User: The target is Activator of Hsp90 ATPase homologue 1/2-like C-terminal domain-containing protein, from Bacteroidota.

Target sequence: MSEGKYVKQSYQFNASVADVWDALINPEKTRQYMFGCDPVTGWIPGEALDWVGAEDGITYVKGKLVQFDPPFIFSMTTYDPSAPIQDDYHVVGEYKLSHENGITTMEISQGDFSKVTNGDERFEEAKKSWKSAMEVFRKVVES

Starting nanobody, numbered sequentially like the target: DVQLVESGGGLVQPGGSLRLSCAASESIPSNARMAWYRQGPGEQRELVAVIIFFGITYYADSVKGRFTISRDNAKNMVYLLMSNLRPEDTAVYYCNRSIGGPWGQGTQVTVSS

Modelled complex:
Amino acid sequence: MSEGKYVKQSYQFNASVADVWDALINPEKTRQYMFGCDPVTGWIPGEALDWVGAEDGITYVKGKLVQFDPPFIFSMTTYDPSAPIQDDYHVVGEYKLSHENGITTMEISQGDFSKVTNGDERFEEAKKSWKSAMEVFRKVVES
Amino acid sequence: DVQLVESGGGLVQPGGSLRLSCAASESIPSNARMAWYRQGPGEQRELVAVIIFFGITYYADSVKGRFTISRDNAKNMVYLLMSNLRPEDTAVYYCNRSIGGPWGQGTQVTVSS
Repeated sequence: MSEGKYVKQSYQFNASVADVWDALINPEKTRQYMFGCDPVTGWIPGEALDWVGAEDGITYVKGKLVQFDPPFIFSMTTYDPSAPIQDDYHVVGEYKLSHENGITTMEISQGDFSKVTNGDERFEEAKKSWKSAMEVFRKVVES
Repeated sequence: DVQLVESGGGLVQPGGSLRLSCAASESIPSNARMAWYRQGPGEQRELVAVIIFFGITYYADSVKGRFTISRDNAKNMVYLLMSNLRPEDTAVYYCNRSIGGPWGQGTQVTVSS
């Protein structure tokens, strides 16, 4: 069996778990590192979670909230509703937070890219996108 | 700050193809929102295509299936590949990061027999 294809990244922030968590869910903050997108959801597992451009109102990403355990775990399915080919399987993104000695650690997981159309390209793009987003995220939470 | 310069426009026959380029004066984050807009004679500027984080794209209904937005971050370039062009695609095309501007001079595309 293939092991699958997951982005796995770990980041540490000089910030409280509450501040990091707020930046994950608060549209005023997500717009900064998710380049203008708001999470639109009722924050109930199993319900829709859409990522909507604040400037244009376009739903760029659709999905479902999978796990929501504030302030530690937030996971969702994601897919591009405008993609010409729609897979039956949607990748899952996940944030896990922990806190020790004034440092909040965030573990990011996203996959399985082996199960989606153009998975290799999407995996490489996701790795770069997380790195870029987290550079801005750090400024948001440590300011 | 970052200057964006559009190029690649021209006169093309209906059914033809054209590739527009958007060159950035400095590096753009790989997950930055980049978009193509167009403005026909006497019309308001309208969104044509967007590429955002994770490589996700959006297309206006009028161009869906005919136009493709892409980016090459190593070259600081964003492209719009236009296929099966129609007279109503005639417009000045602009690339931009934000609806609020600033806007460049754009590149003219004219589809005429």

Reply: All structures and changes in binding here are predicted, not measured.

User: Binder I56 touches target Y60, Y58 touches target I58 and Y60, and I99 meets target E55 and D56. Is I56L/Y58I/I99G a stronger or weaker candidate?

Reply: Weaker, it seems. The model cannot place it reliably. Three contacts change together, so none can be blamed individually.

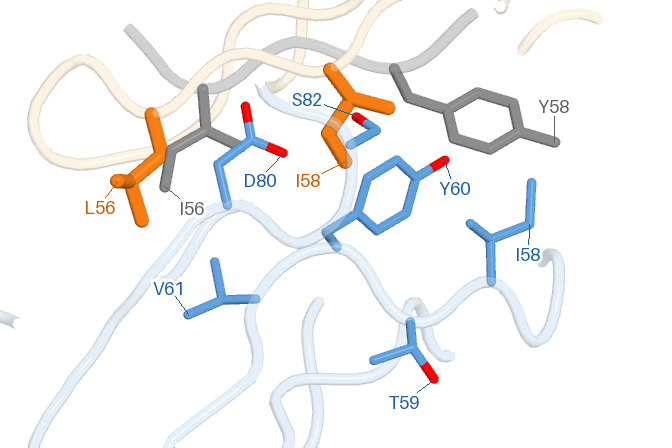
I56L and Y58I near target I58 and Y60, with old side chains gray, new ones orange and target residues blue. Dashes in these pictures mark polar contacts in a single prediction; only those that persist from model to model count as bonds in the text.

User: N31, in CDR1, rests against target F35 and S132. Would N31S beat the parent?

Reply: Probably not; they'd be even. Serine keeps F35 but loses S132, while binder I52 picks up F35, perhaps compensating. The parent stays.

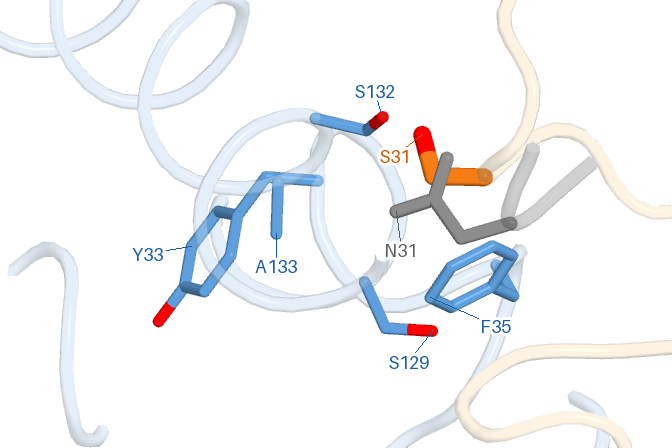
N31S near target F35 and S132.

User: In CDR2, G55 grazes target E125 and I56 touches target Y60. With G55Y/I56M, should we expect improvement?

Reply: No, expect no meaningful change. Methionine reaches target Y60 and D80, while tyrosine only brushes D80. Binder R33 gains a hydrogen bond to Y60, but F53 and F54 lose contacts, so the changes may cancel.

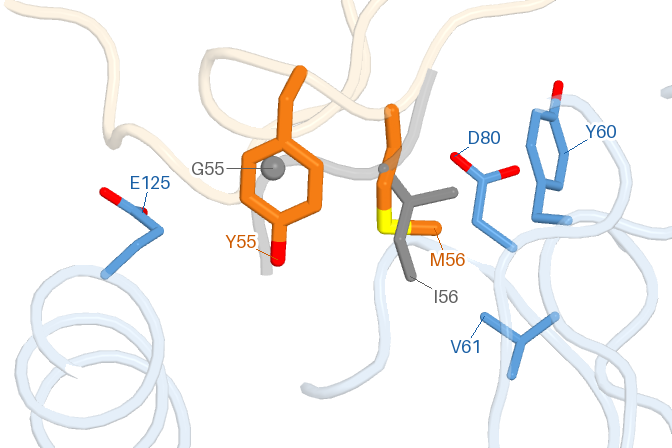
G55Y and I56M near target Y60, D80 and E125.

User: At those same positions, does the binder do better with G55N/I56Y?

Reply: No, predicted binding is worse, with no dependable pose. A rigid ring may fit beside target Y60 less easily than flexible methionine, though asparagine could also be responsible.

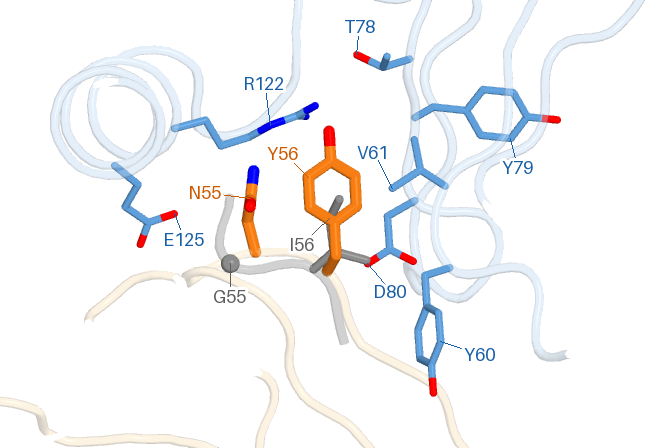
G55N and I56Y near target Y60, D80 and E125.

User: S30 hydrogen-bonds to target S132, and G55 skims target E125. Does S30L/G55H damage the interface?

Reply: No, it likely benefits binding, and this mutant becomes the parent. Leucine lies against target K128, whose long side chain offers nonpolar surface, and its backbone bonds to S132. Histidine hydrogen-bonds to E125, and binder N31 gains bonds to target Y33, F35 and S132. Either swap could be driving the gain.

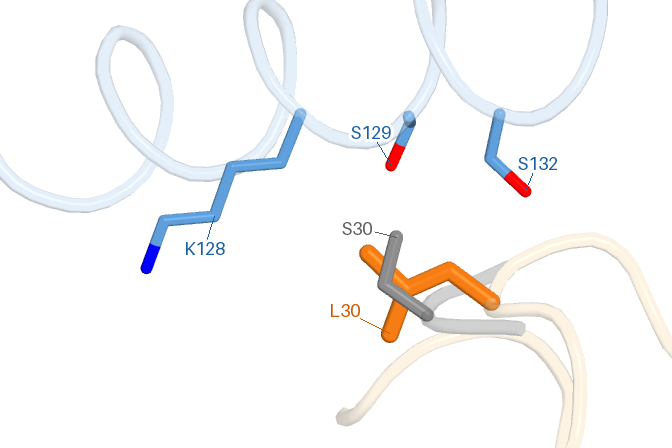
S30L near target K128 and S132.

User: N31 now makes those bonds, and F53 sits against target F35 and S129. Would N31Y/F53M be preferred over the parent?

Reply: No, the parent is predicted to bind far better, and the mutant has no reliable placement. Tyrosine may be too bulky where asparagine fits, although the loss of ring 53 could matter too.

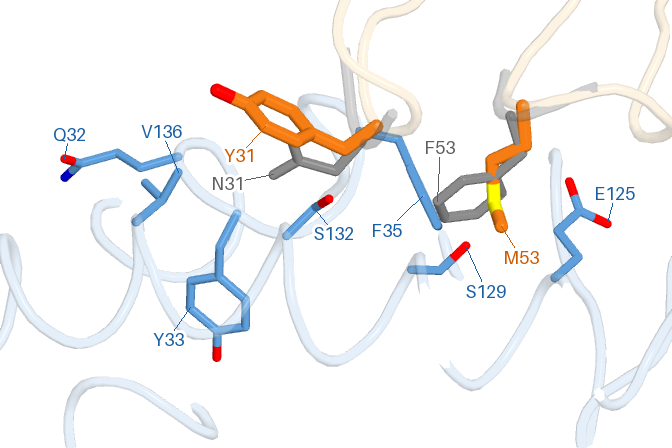
N31Y and F53M near target Y33, F35 and S129.

User: V50, in CDR2, touches target Y60. Is V50A a stronger or weaker candidate?

Reply: Much stronger, it seems, so it becomes the parent. Alanine still touches Y60, and binder R33 now lies against that ring and hydrogen-bonds to it, though two CDR1 bonds to target S132 disappear. The smaller side chain plausibly lets Y60 settle more snugly against the binder.

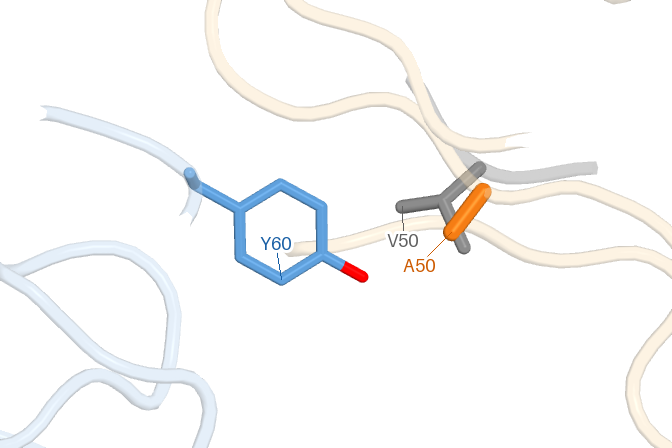
V50A beside target Y60.

User: A50 touches target Y60, I56 touches target Y60 and D80, and S98 bonds to target E55. Would A50L/I56L/S98G beat the parent?

Reply: Probably not; it would fall far short, with no trustworthy pose. Leucine may refill the space alanine opens, and glycine removes a hydroxyl suited to E55, but neither effect is isolated.

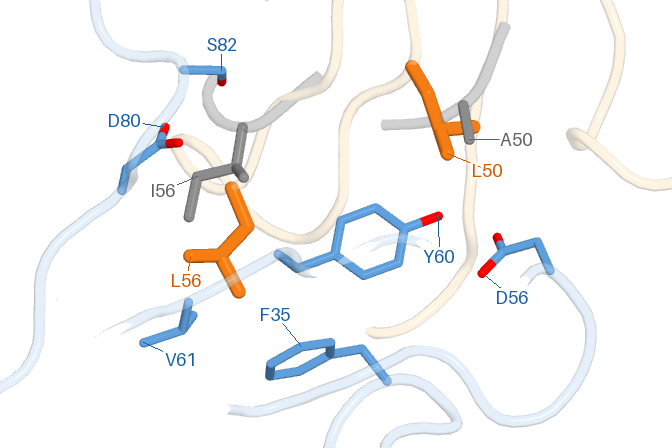
A50L and I56L near target Y60 and D80.

User: P29 grazes target S132, R33 forms a salt bridge with target D56 and bonds to Y60, and Y58 touches target I58. Should P29L/R33S/Y58I improve things?

Reply: No, expect a steep decline. No convincing pose emerges. Serine lacks arginine's reach and charge, a plausible cause among the three swaps.

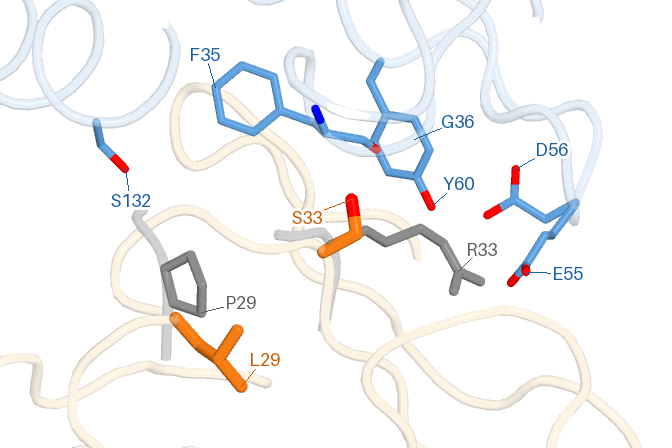
P29L and R33S, laid onto the parent's pose, near target D56, Y60 and S132.

User: Alongside R33 and its salt bridge, F53 contacts target F35, E125 and S129, and F54 contacts E125. Is binding better with R33G/F53L/F54L?

Reply: No, it is predicted to be far worse, and the placement is uncertain. Target D56 again loses its charged partner, which may matter, but two rings go as well.

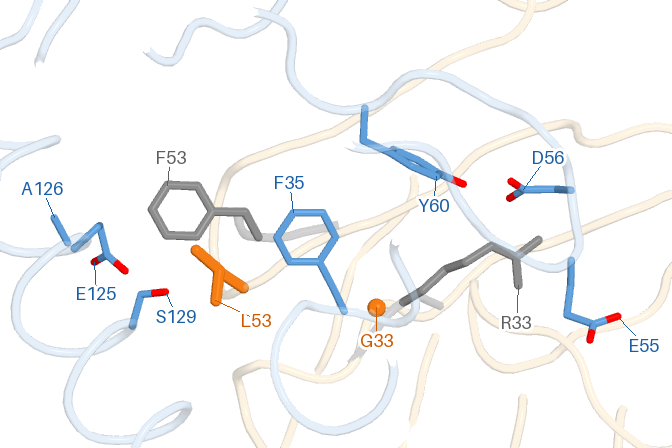
R33G and F53L near target F35, D56 and Y60.

User: P29 brushes target S132, while I99, in CDR3, rests on target E55 and bonds to it through the backbone. Does P29R/I99S damage the interface?

Reply: Yes, binding likely suffers badly. Serine keeps the backbone bond and adds another to E55, but gives up the packing. Arginine only grazes target S132 and V136, and binder L30 slips off S132. Lost packing or lost proline rigidity may outweigh the extra bond.

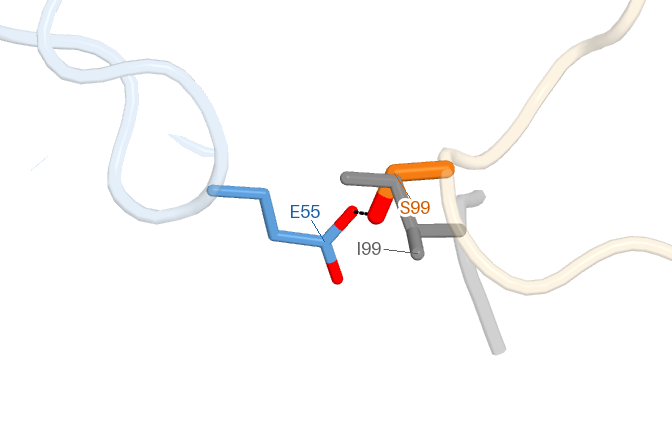
I99S beside target E55.

User: N31 touches target Y33 and bonds to the backbone of target Q32 and F35; P29 and I99 sit as before. Would P29Y/N31V/I99H be preferred?

Reply: No, the parent should bind far better, and the mutant cannot be positioned with confidence. Valine has no amide to bond with Q32, though the other swaps cloud that explanation.

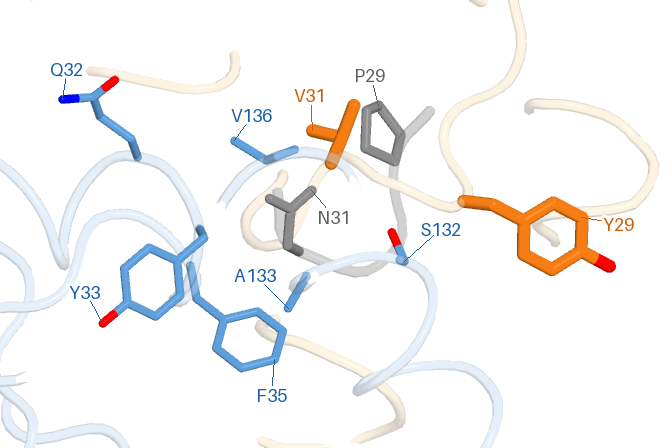
P29Y and N31V, laid onto the parent's pose, near target Q32, Y33 and S132.

User: R33 holds target D56 and Y60, and Y58 touches target I58. Is R33H/Y58L stronger or weaker?

Reply: Much weaker, it seems. The binder docks differently, with histidine against target Y33, M34 and F35, and leucine on target D80. Shorter and mostly uncharged, histidine probably cannot replace arginine as an anchor, though Y58L may contribute.

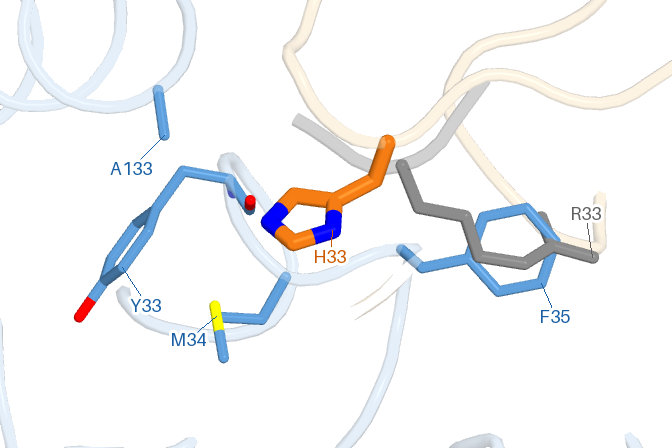
R33H near target Y33, M34 and F35, with the parent laid onto the new pose.

User: P29 skims target S132, F53 spans target F35, E125 and S129, and F54 touches E125. Would P29S/F53A/F54H beat the parent?

Reply: Probably not; it would fall short. Alanine keeps only F35, histidine stays on E125 and adds a backbone bond, and serine still grazes S132. Binder N31 gains contacts, but perhaps too little to replace the coverage of ring 53.

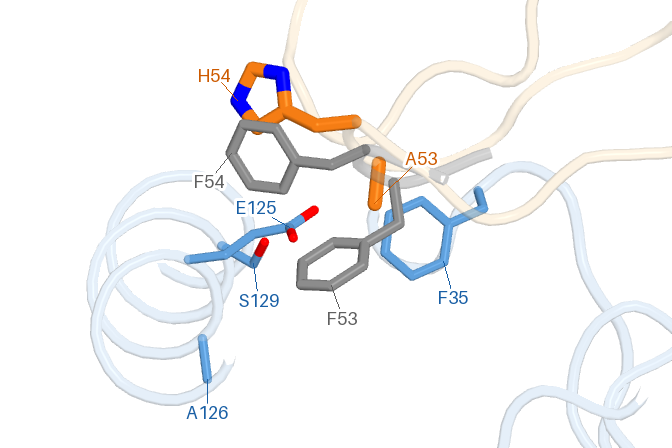
F53A and F54H near target F35, E125 and S129.

User: H55 hydrogen-bonds to target E125. Should we expect H55R to improve the binder?

Reply: No, expect no meaningful change, so the parent stays. Arginine forms salt bridges with target E121 and E125. The cost of pulling charged groups from water may offset that attraction.

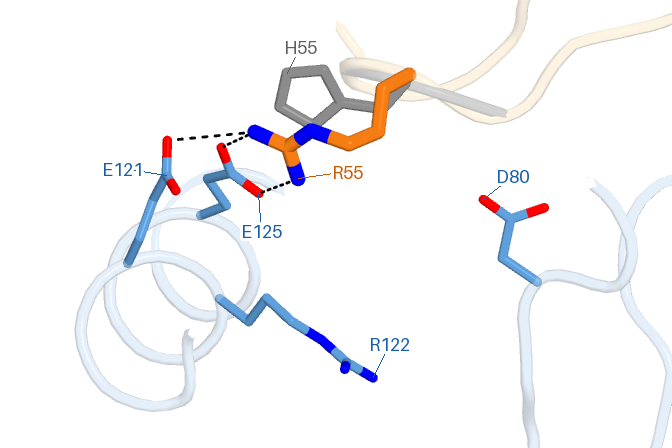
H55R near target E121 and E125.

User: L30 lies on target K128 and S132, I52 on target F35 and Y60, and H55 bonds to target E125. Is binding better with L30P/I52M/H55G?

Reply: No, the prediction is far worse, with no credible pose. Glycine gives up the side-chain bond to E125, proline may distort CDR1, and methionine may fit the aromatic pair poorly. Their effects cannot be separated.

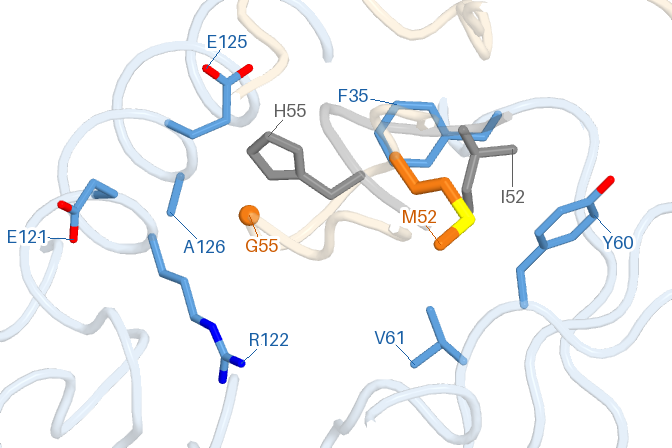
I52M and H55G near target F35, Y60 and E125.

User: F54 and H55 both meet target E125, and Y58 touches target I58. Does F54P/H55R/Y58H damage the interface?

Reply: No, it likely benefits binding, making this the parent. Proline stays on E125, arginine bridges target E121 and E125, and histidine keeps target I58, now joined by binder framework residue L47. Since H55R alone seems neutral, the gain presumably needs at least one of the other swaps. Proline might stiffen CDR2, but the contacts don't settle it.

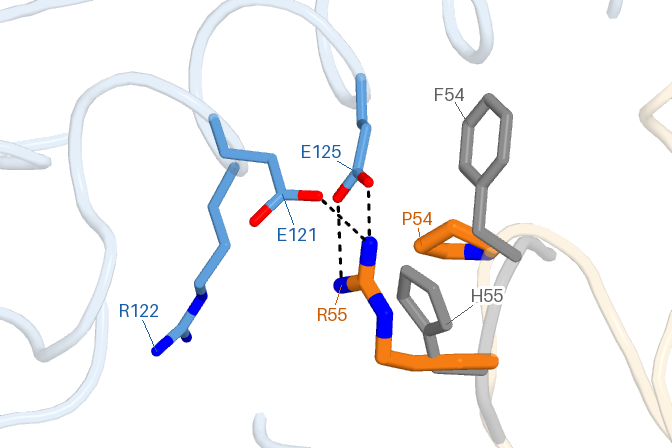
F54P and H55R near target E121 and E125.

User: Which design is best overall?

Reply: That last mutant, predicted to bind far better than the start. It carries S30L, V50A, F54P, G55R and Y58H.

Final sequence: DVQLVESGGGLVQPGGSLRLSCAASESIPLNARMAWYRQGPGEQRELVAAIIFPRITHYADSVKGRFTISRDNAKNMVYLLMSNLRPEDTAVYYCNRSIGGPWGQGTQVTVSS

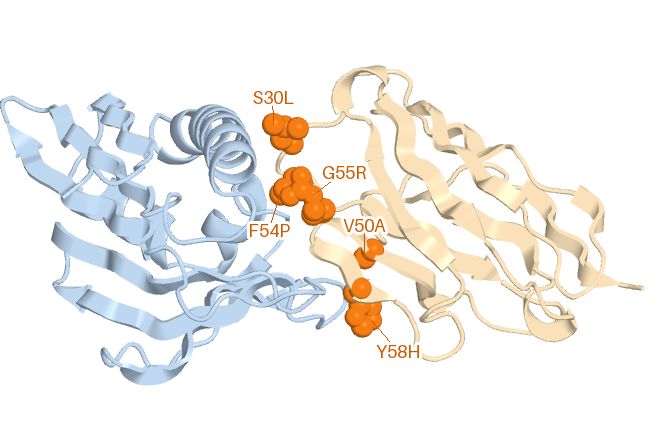
The final complex, with the target pale blue, the binder pale orange and side chains that differ from the start as orange spheres.

User: What does this target want from a binder?

Reply: The predictions favor a snug fit around target Y60 and F35, with small alanine at binder position 50, the clearest single gain, and isoleucines at 52 and 56. They favor partners for the target's acidic residues: R33 for D56, histidine or arginine at 55 for E125, and S98 and I99 for E55.

The best design also has L30 on target K128, N31 bonding to the target backbone, F53 on target E125 and S129, and H58 on target I58. Position 54 seems not to need an aromatic ring.

The predictions discourage bulk at 50 and replacing P29, R33, F53 or I99, although the evidence for those four comes only from combined swaps. An added hydrogen bond or salt bridge does not by itself ensure better predicted binding.